# Refining a nanobody against Asl7359

The starting design is a 121-residue nanobody (VHH) modelled against the Asl7359 protein from Nostocaceae. Every structure and binding effect described here is computed, and none is measured.

Target sequence: MNNTTKNTLSSEMSDEDWFNLGKSDAWAGKPKTPPEQDAQAASMYDLGYAEGEITHSPTQTPKAQQ

Starting nanobody: QVQLVESGGGLVQPGGSLRLSCAASGIIFSRAVMGWYRQAPGKQRELVARSITKSLINYADSVKGRFTISRDNDKSTVYLQMNSLKPEDTAVYYCNIWYVDQSTGRPGDSWGQGTQVTVSS

Backbone model:
């Protein structure tokens, strides 16, 4: 999802969606590109991205064996 | 400057309940990830519960089903309802707030001073 598409979708996505998108972007090695027109969404994206930088993608062994 | 004030700890019997509170100031609360960590004597600090949003929540396996994290953004407060308490839950409980610093645009976090929870007969 590029920055223009993110700005178009900001009112349609939840805080959960933004956090998870930021995490997914970091796992994919994409540049950090928060939505520009929604400070709430941008904050959630930025925190998700930061978490993605310190965790591993879903293709890694899960932290719990359950 | 972010400030965190925990309250609600104390001494309780096994099977009892406590509700911890953490009031935060100096941040936009709706833009923060909030959590509770605990540290027992001689052990490392461990995650108990983390509220990423009101509905996206992580619990440690050892507390799932017994503890409930919730937040009130209007009061800038995060809560931990602890039910069915066990002696193993005895620890100092710390509030943690993880947020984007508005002046730098970078993530930062803050820790409370801790509140003692003691579960003993």
């Amino acid at each position: 999802m590029n920055n223009t598409t993110k700005n178009t979708l900001s009112s349609e996505m939840s805080d959960e969606d933004w956090f998870n998108l930021g995490k997914s972007d970091a796992w994919a090695g994409k540049p950090k590109t928060p939505p520009e027109q929604d400070a709430q969404a941008a904050s959630m994206y930025d925190l998700g991205y930061a978490e993605g930088e310190i965790t591993h993608s879903p293709t890694q062994t899960p932290k719990a064996q359950q | 400057q972010v400030q965190l004030v925990e309250s609600g700890g104390g001494l309780v019997q096994p099977g009892g309940s406590l509700r911890l509170s953490c009031a935060a100031s100096g941040i936009i609360f709706s833009r923060a990830v909030m959590g509770w960590y605990r540290q027992a004597p001689g052990k490392q600090r461990e995650l108990v519960a983390r509220s990423i949003t009101k509905s996206l929540i992580n619990y440690a396996d050892s507390v799932k089903g017994r503890f409930t994290i919730s937040r009130d953004n209007d009061k800038s407060t995060v809560y931990l309802q602890m039910n069915s308490l066990k002696p193993e839950d005895t620890a100092v409980y710390y509030c943690n707030i993880w947020y984007v610093d508005q002046s730098t645009g970078r993530p930062g976090d803050s820790w409370g001073q801790g509140t003692q929870v003691t579960v003993s007969s």

Numbering runs sequentially along each chain and follows no antibody scheme.

All three binding loops meet a helical, largely acidic surface. CDR1 lies against the target's Ala39, Gln40 and Ser43. CDR2 covers the target's Asp15, Glu16 and Phe19 and forms a salt bridge to its Glu51, while CDR3 rests on the target's Leu47, Ala50 and Glu51. Each variant is built from, and compared with, the best design so far, called the incumbent.

## CDR3 and CDR2 along the helices

The first substitution is proline 107 to methionine, in CDR3, where the proline rests against the target's Ala50. Its predicted effect on binding is a probable wash. Methionine reaches the target's Leu47 as well as Ala50, and the binder's Trp98 picks up the target's Ile54. The added contact may be offset by exchanging a rigid residue for a flexible one. Proline stays.

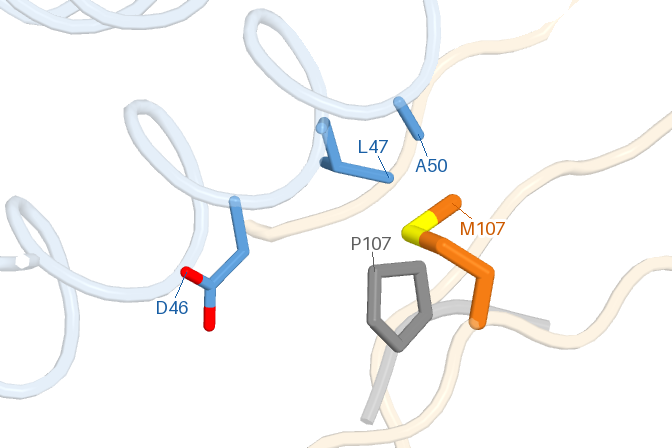
Proline 107 to methionine near the target's Asp46, Leu47 and Ala50, with the old binder laid onto the new pose, the old side chain gray, the new one orange and target residues blue. Here and below, any dashes link polar atoms that lie close in one sampled model; some don't hold up in repeat predictions, and the text doesn't count them.

In CDR2, serine 55 to alanine removes a hydroxyl from a residue that hydrogen-bonds to the target's Glu16. Computed binding is flat against the incumbent. Alanine only grazes Glu16, so the bond appears to be worth little, perhaps because water serves the glutamate equally well. Serine is retained.

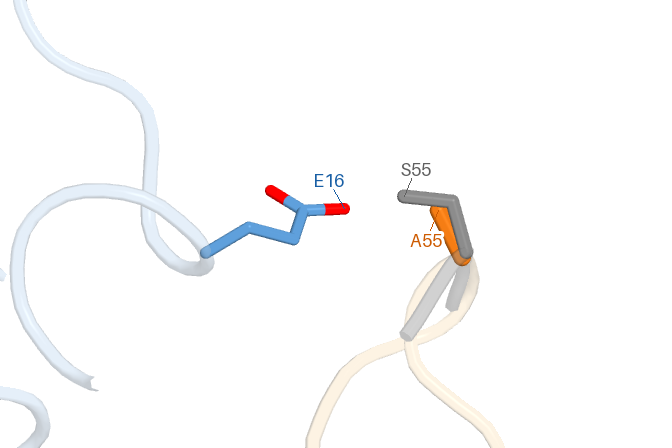
Serine 55 to alanine beside the target's Glu16.

Tryptophan 98 to arginine replaces a large CDR3 ring that lies against the target's Leu47, Ala50 and Glu51. Following this substitution, predicted binding is enhanced, and the variant becomes the incumbent. Arginine only brushes the target's Leu47, Ala50 and Ile54, so the contacts do not explain the gain. A positive charge may suit this acidic surface, although no new salt bridge appears.

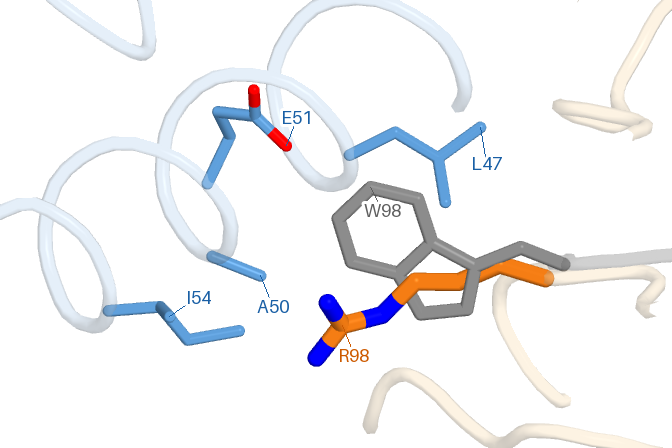
Tryptophan 98 to arginine among the target's Leu47, Ala50, Glu51 and Ile54.

Threonine 53 to aspartate alters a CDR2 residue nestled against the target's Asp15 and Glu16. The variant is predicted to be a far worse binder than the incumbent, and is dropped. It has no reliable modelled placement on the target. Repulsion is the likely cause, since the substitution puts a carboxylate beside two others.

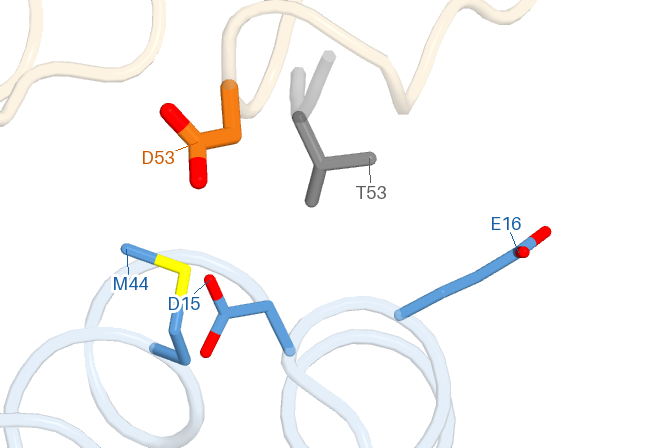
Threonine 53 to aspartate with the target's Asp15, Glu16 and Met44.

## Polar contacts at Gln40, Ser43 and Glu51

Serine 30 to isoleucine changes a CDR1 residue that hydrogen-bonds to the target's Gln40 through both backbone and side chain. The prediction is a probable impairment, and a large one, so serine stays. The variant's position on the target becomes uncertain. Isoleucine has no hydroxyl, and its branched bulk could also disturb the backbone bond.

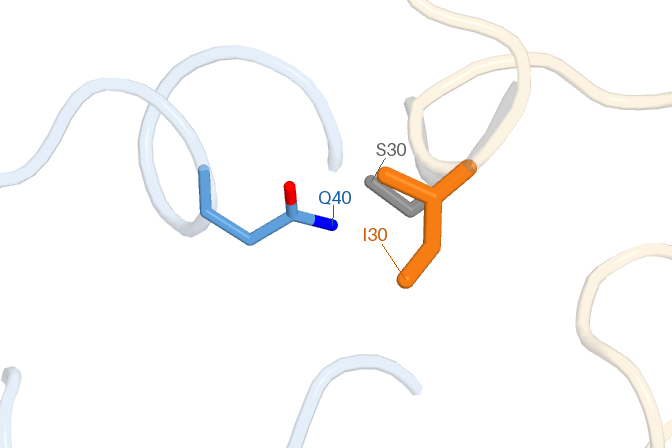
Serine 30 to isoleucine beside the target's Gln40, with the variant laid onto the earlier design's pose.

Glutamine 102 to threonine shortens a CDR3 side chain that, in the incumbent, hydrogen-bonds to the target's Ser43. Modelled binding holds level. Threonine makes no lasting contact with the target, which suggests that this bond is dispensable. The incumbent keeps its glutamine.

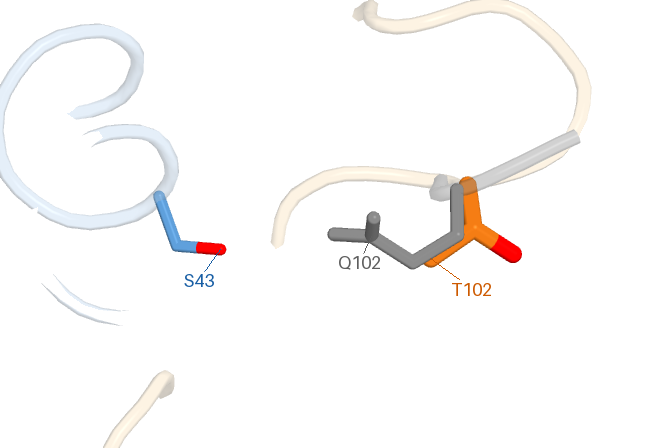
Glutamine 102 to threonine near the target's Ser43.

The next variant combines serine 30 to glycine, arginine 31 to tyrosine, serine 55 to asparagine and leucine 56 to tryptophan. In the incumbent, Ser30 and Arg31 hydrogen-bond to the target's Gln40, Arg31 also lies along its Ala39 and Ser43, and Ser55 and Leu56 engage its Glu16. Following these substitutions, predicted binding is reduced, and all four are discarded. No dependable binding arrangement emerges. Losing the side-chain bonds to Gln40 is a plausible cause, but no single substitution can be blamed.

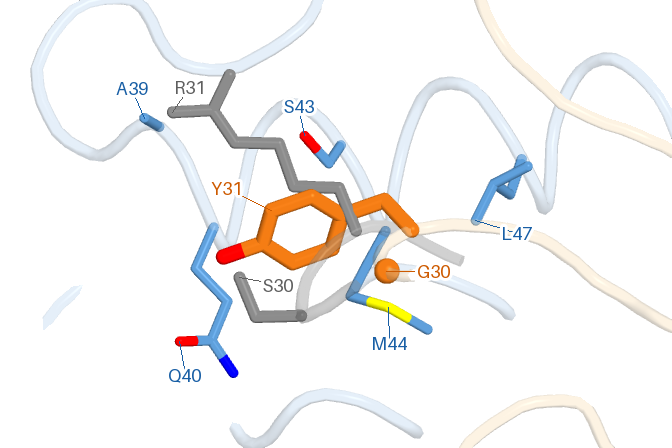
Arginine 31 to tyrosine and serine 30 to glycine with the target's Ala39, Gln40, Ser43, Met44 and Leu47.

Arginine 50 to serine changes the CDR2 residue that forms the salt bridge with the target's Glu51. The variant is expected to bind worse than the incumbent, so arginine remains. The modelled complex no longer settles convincingly. Serine is short and uncharged, and the lost ion pair probably helps hold the nanobody in place.

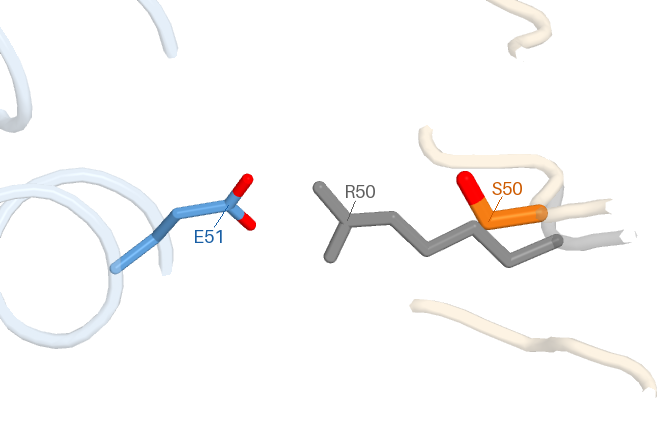
Arginine 50 to serine opposite the target's Glu51.

## Around Leu47, Phe19 and Glu16

Tyrosine 99 to glutamate affects a CDR3 residue that only skims the target's Leu47. The computed result is a probable wash, and tyrosine stays. Glutamate is just as peripheral, while the binder's Val33 gains contact with Leu47. An acid is presumably tolerated here because the position hardly engages the target.

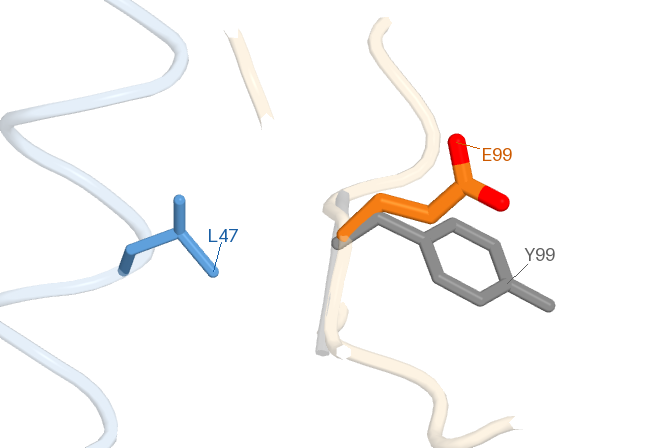
Tyrosine 99 to glutamate near the target's Leu47.

Leucine 56 to tyrosine enlarges a CDR2 side chain that leans on the target's Glu16. Predicted binding is flat, leaving the incumbent unchanged. Tyrosine keeps that contact and reaches the target's Asn20, forming a hydrogen bond. However, the binder's Thr53 and Ser55 lose their hold on Glu16, so gains and losses may cancel.

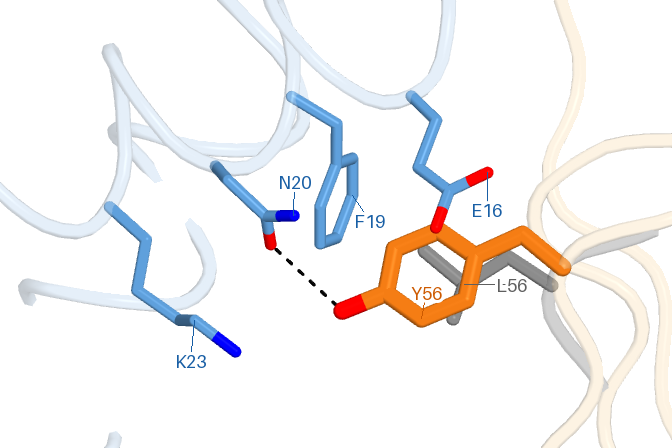
Leucine 56 to tyrosine with the target's Glu16, Phe19, Asn20 and Lys23.

Valine 33 to isoleucine adds one carbon to a CDR1 residue that sits at the limit of contact with the target's Phe19 and Leu47. Following the substitution, computed binding is enhanced, and this variant takes over as the incumbent. Isoleucine fits against both residues. It probably fills a small gap, burying nonpolar surface without adding a polar group that needs a partner.

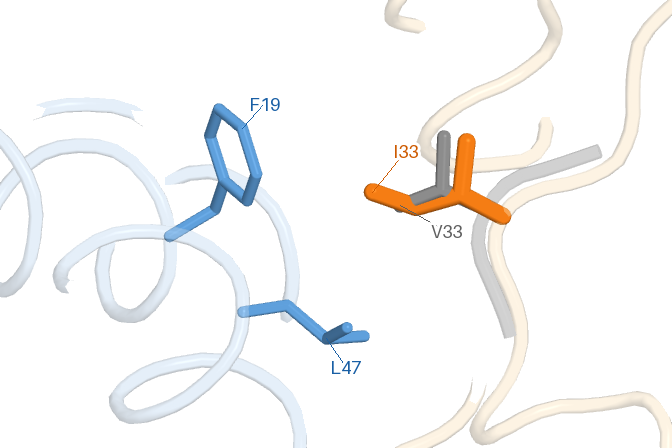
Valine 33 to isoleucine beside the target's Phe19 and Leu47.

Leucine 56 to tyrosine returns in this new background, where the leucine touches the target's Phe19 as well as Glu16. The variant is predicted to bind about as well as the incumbent, and leucine stays. Tyrosine preserves both contacts and again hydrogen-bonds to the target's Asn20. This time no neighbouring contact is lost, which suggests that the extra bond simply adds little.

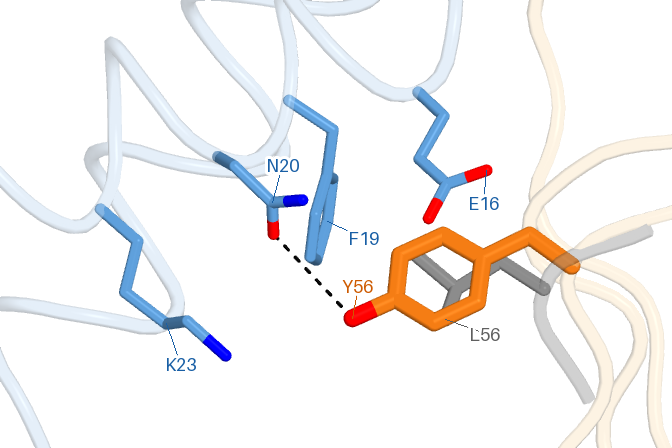
Leucine 56 to tyrosine in the Ile33 background, with the target's Glu16, Phe19, Asn20 and Lys23.

## The loops facing Asp15, Glu16 and the Ser43 helix

Threonine 53 to isoleucine exchanges a hydroxyl for an ethyl group at a CDR2 position now resting against the target's Asp15. The prediction is a probable impairment, so threonine is kept. Isoleucine touches both Asp15 and Glu16 on the target, but it likely shields their charges from water without offering a hydrogen bond. Together with the aspartate variant, this points to a preference for a small, neutral, polar residue.

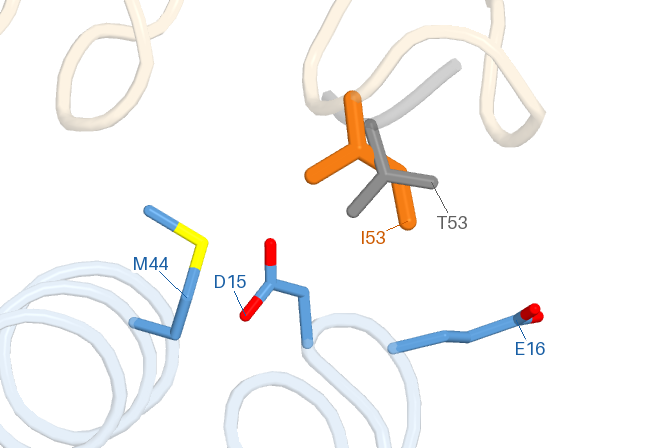
Threonine 53 to isoleucine with the target's Asp15, Glu16 and Met44.

Arginine 31 to glycine removes a CDR1 side chain that stretches along the target's Ala39 and Ser43. Computed binding falls far below the incumbent's, and the variant is set aside. Glycine makes only glancing contact with the target's Ser43, Met44 and Leu47, and the binder's Gln102 loses its bond to Ser43. Because that bond seemed dispensable earlier, the likelier causes are the loss of arginine's surface and charge, or a looser loop.

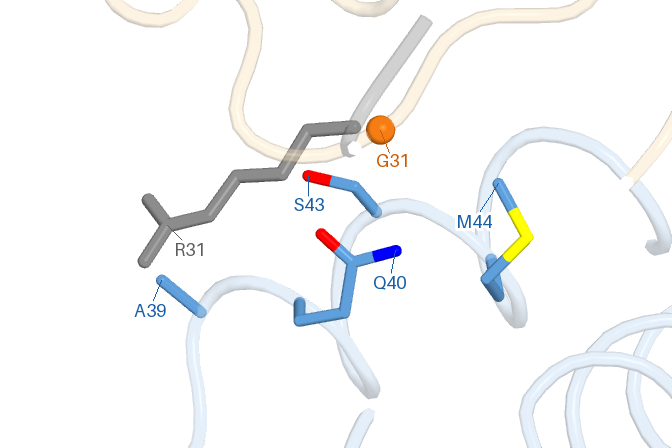
Arginine 31 to glycine with the target's Ala39, Gln40, Ser43 and Met44.

Serine 55 to threonine adds a methyl group to the CDR2 residue that hydrogen-bonds to the target's Glu16. Following this substitution, predicted binding is essentially unaltered, and serine stays. Threonine sits at the fringe of Glu16 without forming the bond, much as alanine does, again implying that the bond matters little.

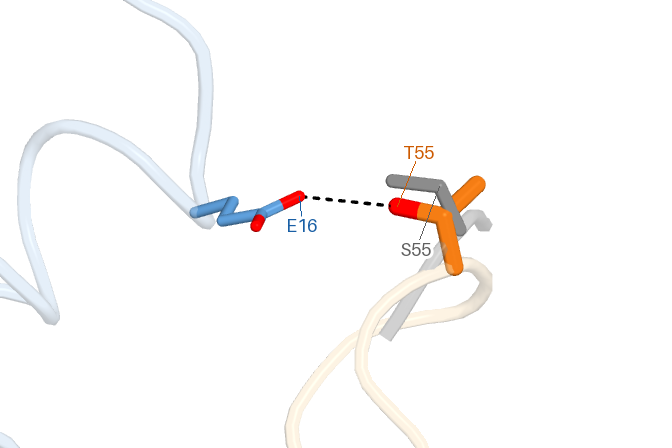
Serine 55 to threonine beside the target's Glu16.

Valine 100 to isoleucine lengthens a CDR3 side chain lying against the target's Asp46 and Leu47. The variant is predicted to be a better binder and replaces the incumbent. Isoleucine touches the same two residues, while the binder's Gln102 loses its bond to the target's Ser43. A snugger nonpolar fit is plausible, though the contacts alone do not show it.

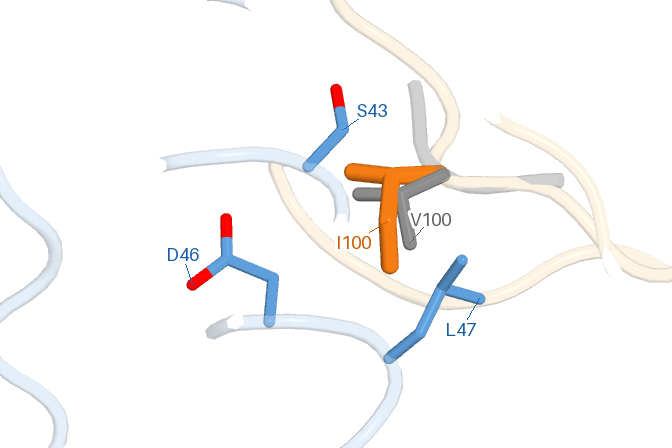
Valine 100 to isoleucine with the target's Ser43, Asp46 and Leu47.

Another variant combines methionine 34 to valine, leucine 56 to methionine, asparagine 58 to glutamate and tyrosine 99 to histidine. In the incumbent, Met34 in CDR1 and Asn58 in CDR2 have no persistent target contact, Leu56 touches the target's Glu16, and Tyr99 skims its Leu47. The prediction is a probable improvement, and all four are carried forward. Met56 lies against the target's Phe19 as well as Glu16, the other three positions remain at or beyond the interface's edge, and the binder's Arg31 loses a hydrogen bond to the target's Gln40. Flexible methionine may fit Phe19 well, but no variant separates its effect from the others.

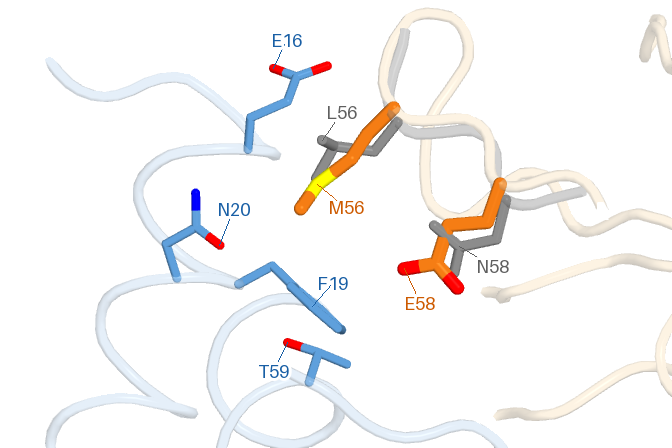
Leucine 56 to methionine and asparagine 58 to glutamate with the target's Glu16, Phe19, Asn20 and Thr59.

## The assembled interface

This last variant is the best overall, carrying Ile33, Val34, Met56, Glu58, Arg98, His99 and Ile100. It is predicted to bind far better than the starting design, with moderate confidence in the modelled interface. In that model, the binder's Thr53 also hydrogen-bonds to the target's Glu16, and the backbone of its Gly105 bonds to the target's Lys32.

Final nanobody: QVQLVESGGGLVQPGGSLRLSCAASGIIFSRAIVGWYRQAPGKQRELVARSITKSMIEYADSVKGRFTISRDNDKSTVYLQMNSLKPEDTAVYYCNIRHIDQSTGRPGDSWGQGTQVTVSS

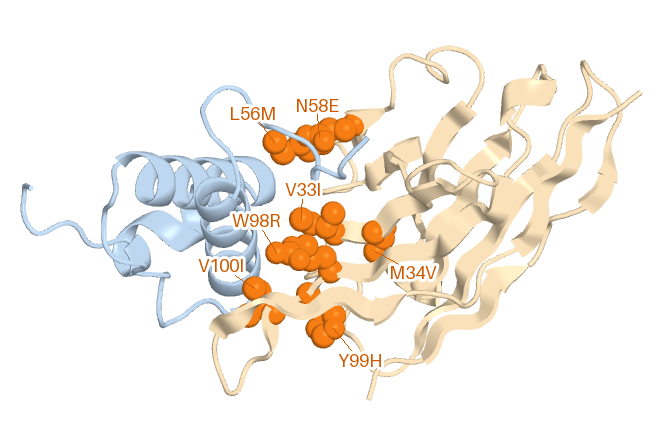
The final complex, with the target pale blue, the binder pale orange and the side chains that differ from the start shown as orange spheres.

## What the target wants from a binder

The predictions favor close nonpolar packing around the target's Phe19 and Leu47, supplied by isoleucines at binder positions 33 and 100. Around that patch, they favor Ser30 bonding to the target's Gln40, Arg31 lying along its Ala39 and Ser43, Arg50 pairing with its Glu51, and a small, neutral, polar Thr53 beside its Asp15 and Glu16. Arginine is preferred to tryptophan at binder position 98, possibly for its charge.

Binder positions 55, 56, 99, 102 and 107 tolerate the single substitutions tried, and gaining or losing a peripheral hydrogen bond changes little. Val34, Met56, Glu58 and His99 are supported only as a group. The predictions argue against an acid or a larger hydrophobic residue at binder position 53, a bulky nonpolar residue at 30, and cutting back the arginines at 31 and 50.